# Minibinder variants against phosphohistidine phosphatase SixA

The target was the bacterial phosphohistidine phosphatase SixA.

Target sequence: MNLYIMRHAEAEDEVESGSDEARPLTVRGRERTRDAAGGLRALGLRFDVILTSSLLRAAETAELVADEYASNPPPQVLPALSPDVSPREALAALAPFAHQGEVLVVGHEPQLSKLVALLLTSDDTLAIRLKKGACVALDLSKTIEPGAGELRWMLTQRQLRKLRKS

Starting binder sequence: RSKAEDIQGKNVKLKAVAEYKGYTIIVFENLVNGKLLMFAPENTDDDDGTDQILAFYDGLTPEEVVEIAKALIDEFLSLD

Modelled complex:
Amino acid sequence: MNLYIMRHAEAEDEVESGSDEARPLTVRGRERTRDAAGGLRALGLRFDVILTSSLLRAAETAELVADEYASNPPPQVLPALSPDVSPREALAALAPFAHQGEVLVVGHEPQLSKLVALLLTSDDTLAIRLKKGACVALDLSKTIEPGAGELRWMLTQRQLRKLRKS
Amino acid sequence: RSKAEDIQGKNVKLKAVAEYKGYTIIVFENLVNGKLLMFAPENTDDDDGTDQILAFYDGLTPEEVVEIAKALIDEFLSLD
């Protein structure tokens, strides 16, 4: 499995939506996600499975990435991508997808950076952070367990948007 | 407690730290596989529209990895 880990894009604050779960992407967040999805396309990426948290901002980010290719599947909710779930539980929930080629997950900080740290170093305490809309690509072809991930790349949303133009 | 210790994880060893053009370049040895990890965030609390680097290297010194990071940062800044 190649795993792609993306943080959701810029979202409206809770005052606007009335609840955290219902916070949508901003207009700018949607535009930047479409551009970044074009960058993923420029890299020749398409996905066999797209997983998202149930939170609107993650689901909308995943939807916009899925829309870039007609051959991309619609996003599906993986409950373990909820921000309240531990990185180890999120990792365990990916085991059913081990036979899939290209898997995208869209979620939240700090869970996603802890998941990356767990896969690379067998421990979730390495203090790295993902920027909004950043994407990390990991090779998990050997096994899906702590420390078994090999880093392929990380690209920020800004870098992905610039790749669309090249 | 140093800034580098605040960033360092349990299964890594700090090998180099550098400041360059508003980025903090940090090089770790990953104790799981012996390869170098390089993390270089922009020195800002803003996590939207800003840049960062995460990359790995094998067969290079920490000093060589710092120089690669500086070259990447120069390239990112030239795209603006």
């Amino acid at each position: 499995m190649n795993l792609y880990i993306m943080r959701h894009a810029e979202a409206e604050d809770e005052v606007e939506s009335g609840s955290d779960e219902a916070r949508p992407l901003t207009v700018r967040g949607r535009e930047r996600t479409r551009d970044a999805a074009g960058g993923l396309r420029a890299l020749g990426l398409r996905f066999d499975v797209i997983l998202t948290s149930s939170l609107l901002r993650a689901a909308e980010t995943a939807e916009l990435v899925a829309d870039e290719y007609a051959s991309n599947p619609p996003p599906q909710v993986l409950p373990a991508l909820s921000p309240d779930v531990s990185p180890r539980e999120a990792l365990a929930a990916l085991a059913p997808f081990a036979h899939q080629g290209e898997v995208l997950v869209v979620g939240h900080e700090p869970q996603l950076s802890k998941l990356v740290a767990l896969l690379l170093t067998s421990d979730d305490t390495l203090a790295i952070r993902l920027k909004k809309g950043a994407c990390v690509a990991l090779d998990l072809s050997k096994t899906i367990e702590p420390g078994a991930g090999e880093l392929r790349w990380m690209l920020t949303q800004r870098q992905l948007r610039k790749l669309r133009k090249s | 407690r140093s800034k580098a210790e605040d960033i360092q994880g349990k299964n890594v060893k700090l090998k180099a730290v550098a400041e360059y053009k508003g980025y903090t370049i940090i090089v770790f040895e990953n104790l799981v596989n012996g390869k170098l990890l390089m993390f270089a965030p922009e020195n800002t609390d803003d996590d939207d529209g800003t840049d960062q680097i995460l990359a790995f290297y094998d067969g290079l010194t920490p000093e060589e990895v710092v120089e690669i990071a500086k070259a990447l940062i120069d390239e990112f800044l030239s795209l603006d």

All structures and binding outcomes here were predicted by computation, and none was measured experimentally.

## Round 1: p.Leu54Trp

Binder Leu54, on strand 4, lay against target Ile128, Leu151 and Met154. Tryptophan here was predicted to be neutral, and the starting design remained the parent. The ring kept Ile128 and Met154 but lost Leu151, suggesting that extra bulk could be accommodated without adding anything useful.

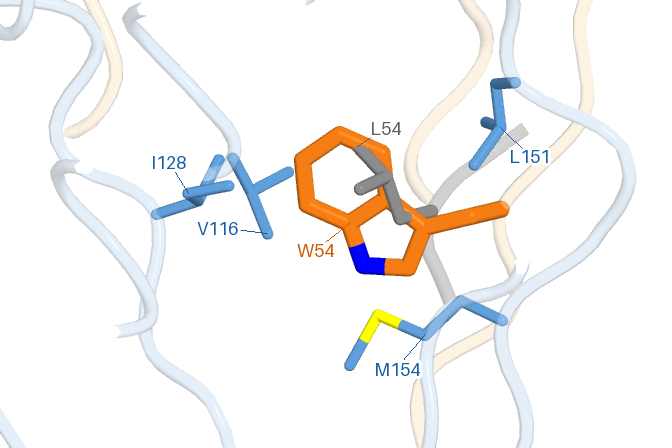
Binder p.Leu54Trp with target Val116, Ile128, Leu151 and Met154, showing the old side chain in gray, the new in orange and target residues in blue. The close-ups each come from a single predicted structure, whose polar contacts are dashed; the text goes by what most predictions agree on, which may be fewer bonds.

## Round 2: p.Gln8Met + p.Asn11Leu

In one binder loop, Gln8 grazed target Thr125 and Leu126, while Asn11 rested on target Thr121 and hydrogen-bonded to its backbone. Predicted binding was far weaker, and the pair was dropped. The binder could not be placed reliably. Leucine cannot make asparagine's side-chain hydrogen bond, a plausible cause, but neither mutation was tested alone.

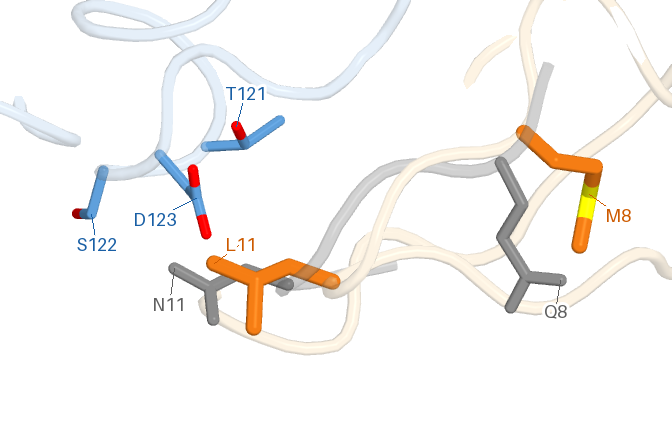
Binder p.Gln8Met + p.Asn11Leu with target Thr121, Ser122 and Asp123.

## Round 3: p.Val12Ala + p.Asp51Lys

Binder Val12, on strand 1, touched target Thr121 and Leu126; loop residue Asp51 hydrogen-bonded to target Thr156 and formed a salt bridge with Arg158. The variant came out far behind the parent in the prediction. No dependable binding arrangement emerged. Repulsion between lysine and Arg158, lost valine packing, or both may have been responsible.

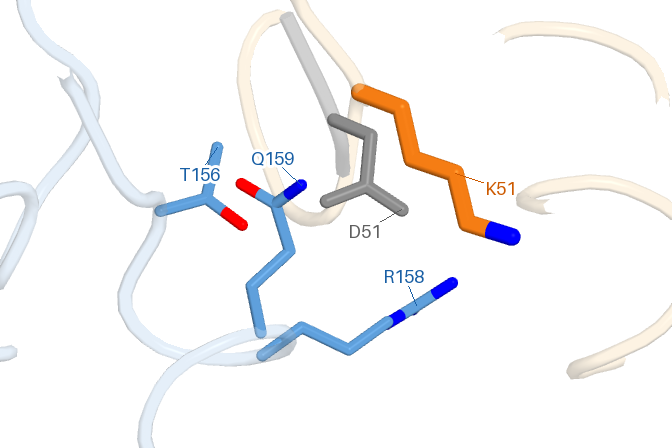
Binder p.Asp51Lys with target Thr156, Arg158 and Gln159.

## Round 4: p.Phe39Ser

On binder strand 3, Phe39 pressed against target Ile128. Serine was predicted to destabilize the complex severely and was not kept. The binder's position became uncertain, probably because a small polar side chain could not replace the ring's hydrophobic contact.

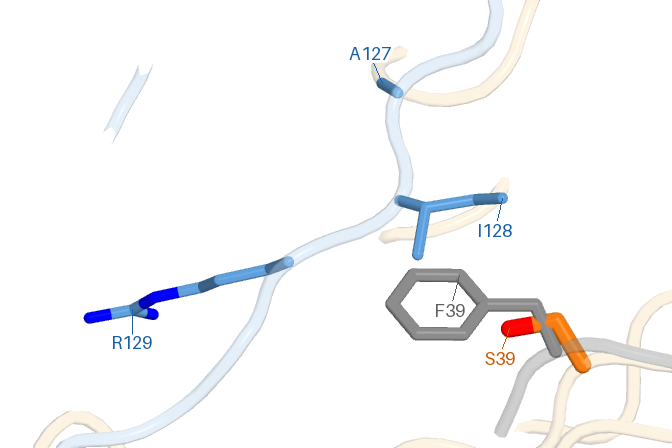
Binder p.Phe39Ser with target Ala127, Ile128 and Arg129.

## Round 5: p.Gly9Trp

Binder loop residue Gly9 only brushed target Thr125 and Leu126. The tryptophan variant was expected to be a much weaker binder than the parent. It gave no convincing model of the complex. The loop may have lacked room for the ring, or needed a backbone shape that glycine adopts most easily.

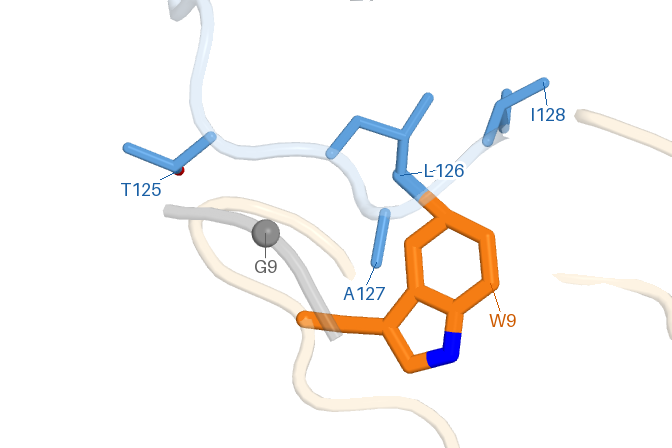
Binder p.Gly9Trp with target Thr125, Leu126, Ala127 and Ile128.

## Round 6: p.Gly49Tyr

Gly49, in another binder loop, made marginal contact with target Arg32 and Arg158. Tyrosine was predicted to be deleterious and was set aside. It merely skimmed target Arg28, Arg32 and Lys131, while binder Asp46 lost its hydrogen bond to Lys131 and binder Asp47 its bonds to target Arg7 and Lys132. The ring seemingly disturbed the loop with little in return.

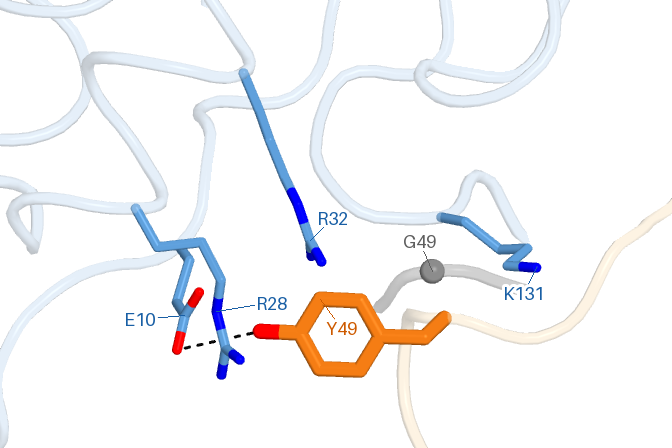
Binder p.Gly49Tyr with target Glu10, Arg28, Arg32 and Lys131.

## Round 7: p.Asp46Leu

Binder loop residue Asp46 hydrogen-bonded through its backbone to target Lys131. With leucine, predicted binding was weaker, so the parent stood. The backbone bond survived, leaving the result unexplained by contacts, although removing an acid near a basic surface may have mattered.

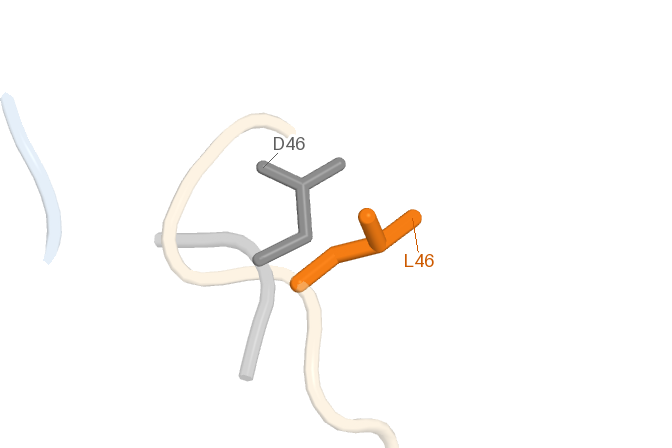
Binder p.Asp46Leu, with no target residue close enough to be drawn.

## Round 8: p.Phe56Met

Phe56, on binder strand 4, sat against target Leu151. Methionine was predicted to stabilize the complex greatly, and this variant became the parent. Met56 touched target Glu150 as well as Leu151, and binder Lys35 gained a salt bridge with Glu150. That bridge had also appeared in rounds 1, 6 and 7 without an overall gain, so a better fit of the flexible side chain against the target strand seemed the likelier reason.

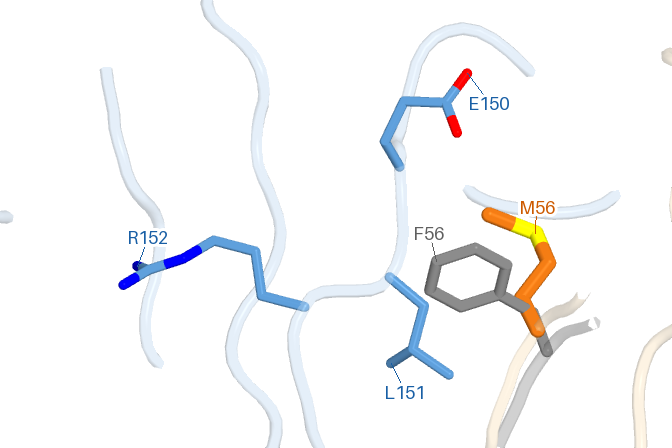
Binder p.Phe56Met with target Glu150, Leu151 and Arg152.

## Round 9: p.Ile7Arg + p.Leu37Phe

Binder Ile7, in helix 1, shared a backbone hydrogen bond with target Ala127; Leu37, on binder strand 3, lightly touched target Leu120, Leu126, Ile128 and Leu151. The pair was predicted to be strongly deleterious and was discarded. Arg7 still bonded to the Ala127 backbone and Phe37 met Leu120, but binder Val32 and Gln52 lost contacts. Added charge or bulk beside this hydrophobic patch may have shifted the binder; the two effects could not be separated.

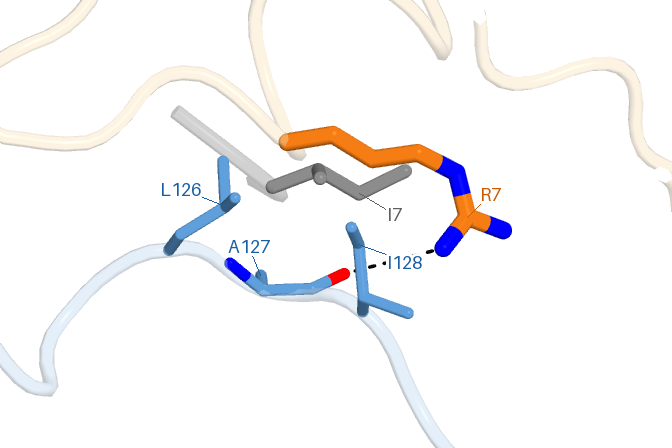
Binder p.Ile7Arg with target Leu126, Ala127 and Ile128.

## Round 10: p.Gly49Asp + p.Glu75Phe

Binder loop residue Gly49 scarcely reached target Arg158, and Glu75, in binder helix 2, had no consistent target partner. The double mutant came out ahead in the prediction and became the parent. Asp49 formed salt bridges with target Arg32 and Arg161, whereas Phe75 made no lasting contact in this model. Charge pairing, which tyrosine could not offer, was a plausible reason, though neither mutation was isolated.

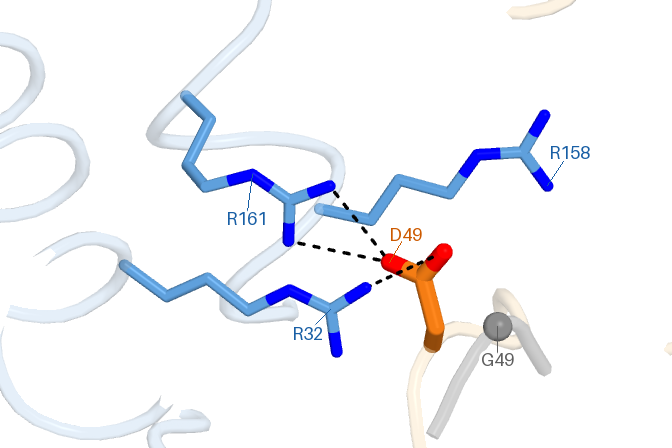
Binder p.Gly49Asp with target Arg32, Arg158 and Arg161.

## Round 11: p.Asp47Glu

Binder loop residue Asp47 formed a salt bridge with target Arg7. Lengthening the acid left predicted binding about the same, and the parent was retained. Glu47 lost the bridge and only grazed target Lys131, suggesting that the Arg7 pairing contributed little.

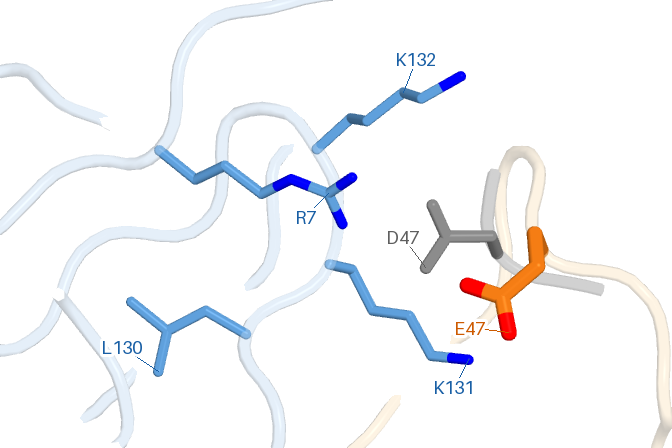
Binder p.Asp47Glu with target Arg7, Leu130, Lys131 and Lys132.

## Round 12: p.Leu54Ala

Leu54, on binder strand 4, still contacted target Ile128, Leu151 and Met154. The alanine variant was expected to be a stronger binder and was carried forward. Ala54 touched only Met154, but now formed a backbone-to-backbone hydrogen bond with it. Binder Asn11 and Asp49 also gained hydrogen bonds, to target Asp123 and Arg158 respectively. A small side chain probably let the binder and target strands approach more closely than leucine or tryptophan had allowed.

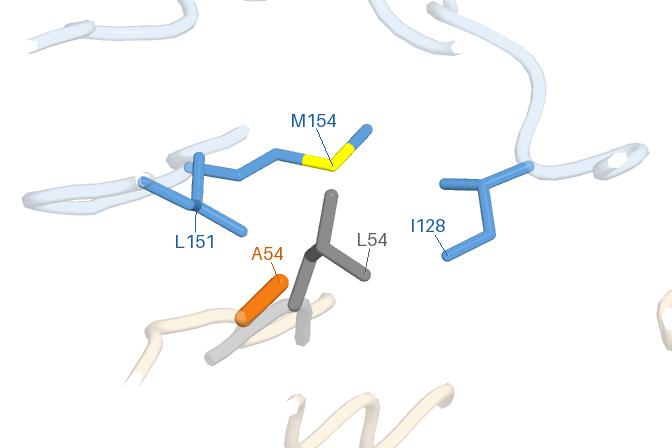
Binder p.Leu54Ala with target Ile128, Leu151 and Met154.

## Round 13: p.Leu79Arg

In binder helix 2, Leu79 leaned on target Lys162 and Ser166. Arginine was predicted to destabilize the complex and was not adopted. It retained only Lys162, and the distant backbone bond between binder Ile7 and target Ala127 disappeared. A positive charge beside lysine was probably unfavorable.

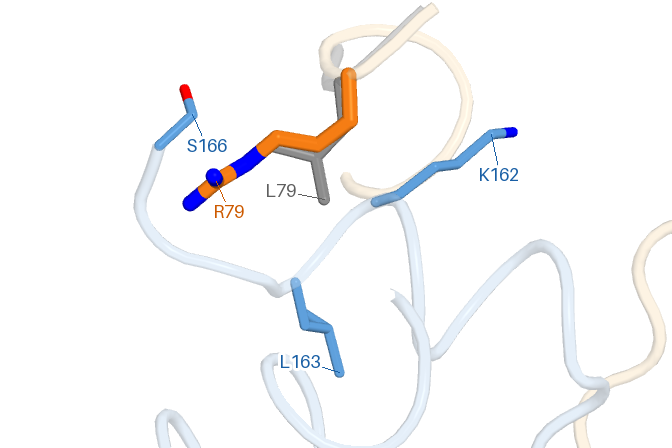
Binder p.Leu79Arg with target Lys162, Leu163 and Ser166.

## Round 14: p.Asp51Gly

Binder loop residue Asp51 formed salt bridges with target Arg158 and Lys162 and touched Gln159. Glycine was predicted to be neutral, leaving the parent unchanged. Gly51 made only faint contacts and binder Asp49 lost its salt bridges, but binder Tyr23 gained a hydrogen bond to target Arg158 and binder Phe39 reached target Met154. These gains may have compensated. Removing the charge was thus tolerated here, while the effect of reversing it in round 3 remained unresolved.

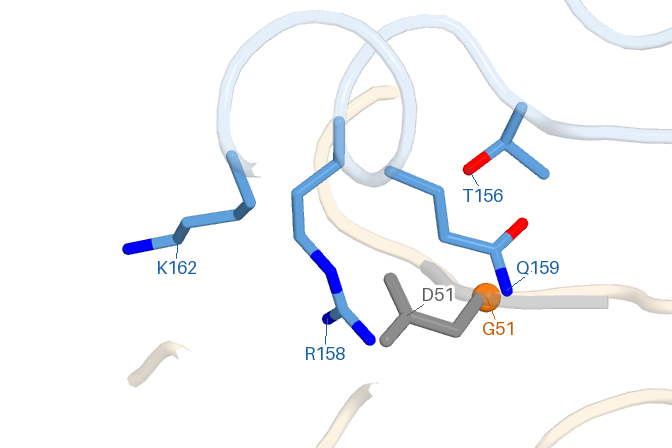
Binder p.Asp51Gly with target Thr156, Arg158, Gln159 and Lys162.

## Round 15: p.Thr50Asn

The backbone of binder loop residue Thr50 hydrogen-bonded to target Thr156. Asparagine came out behind the parent in the prediction. Asn50 lay against target Lys131 instead, and binder Gln52 also lost touch with Thr156. Branched threonine may have held the loop in a more suitable shape.

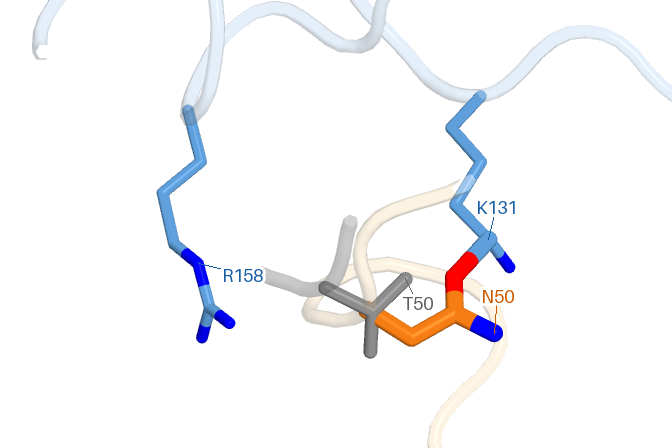
Binder p.Thr50Asn with target Lys131 and Arg158.

## Round 16: p.Lys35Ile

Lys35, on binder strand 3, lay along target Glu150 and formed a salt bridge with it. Predicted binding was much weaker with isoleucine, so lysine stayed. Ile35 found no stable partner, most likely because it lacked both the reach and the positive charge to engage Glu150.

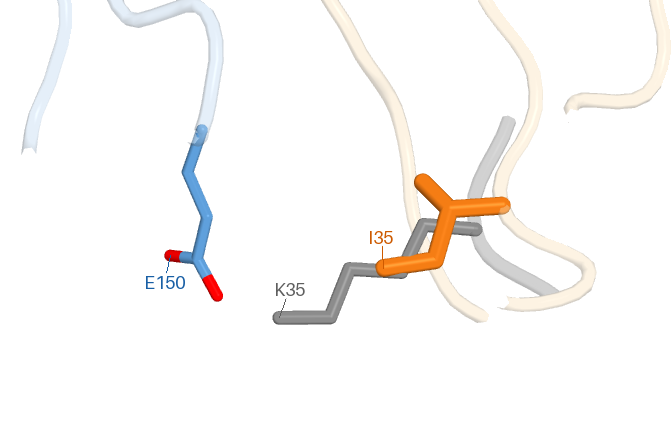
Binder p.Lys35Ile with target Glu150.

## Round 17: p.Val32Pro

Binder loop residue Val32 contacted target Thr121 and Gly147. Proline came out level with the parent in the prediction and was not carried forward. It kept Thr121 but lost Gly147, suggesting that another compact, nonpolar residue could serve about as well.

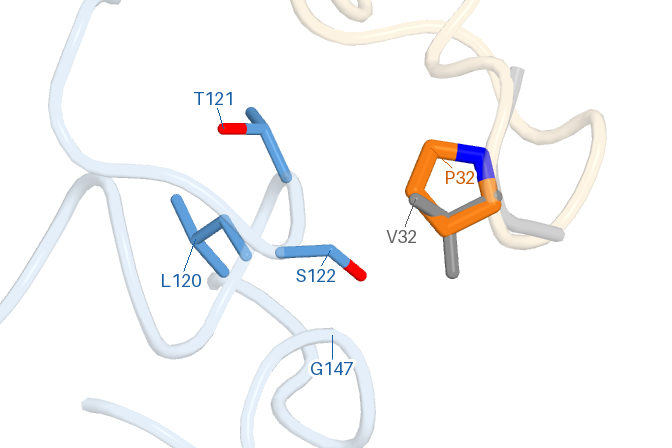
Binder p.Val32Pro with target Leu120, Thr121, Ser122 and Gly147.

## Final design and what the predictions favored

The best design was the parent established in round 12, carrying p.Gly49Asp + p.Leu54Ala + p.Phe56Met + p.Glu75Phe. It was expected to be a far stronger binder than the start, and its interface was modelled with confidence.

Final binder sequence: RSKAEDIQGKNVKLKAVAEYKGYTIIVFENLVNGKLLMFAPENTDDDDDTDQIAAMYDGLTPEEVVEIAKALIDFFLSLD

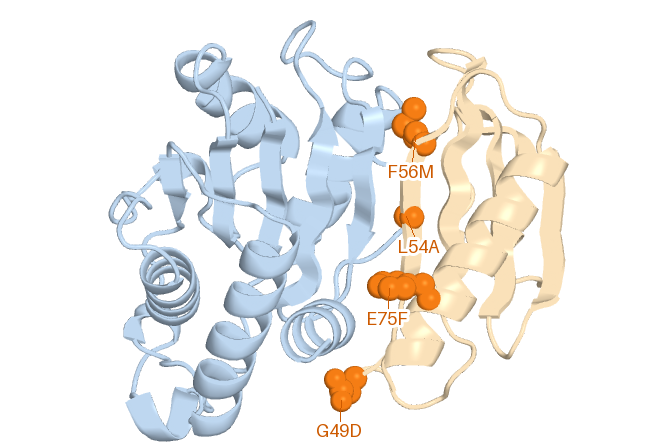
The whole final complex, with the target pale blue, the binder pale orange and side chains that differ from the start as orange spheres.

The predictions favored a binder whose strand 4 paired closely with the target strand spanning Glu150 to Leu155. Small alanine at binder position 54 and flexible methionine at 56 suited this arrangement, making backbone hydrogen bonds with target Met154 and Leu151. Alongside them, the models favored a long, positive side chain at binder position 35 for target Glu150, and a large hydrophobic one at 39 for target Ile128.

On one flank, binder Ile7, Lys10, Asn11 and Asn30 hydrogen-bonded to the target stretch from Leu120 to Ala127. Elsewhere, binder Glu42, Asp49, Asp51 and Asp80 met the basic patch of target Arg32, Arg158, Arg161 and Lys162, although Asp51 was dispensable. Threonine was preferred to asparagine at binder position 50. Helix 2 supplied hydrophobic contacts, with binder Phe75 and Phe76 both reaching target Leu163 in the final model and binder Leu79 resting on target Lys162.

In the binder, the predictions argued against bulky rings in place of Gly9 or Gly49, serine at 39, leucine at 46, arginine at 79 and loss of Lys35. The paired mutations at 8 and 11, 12 and 51, and 7 and 37 were also strongly disfavored, though only tested as pairs.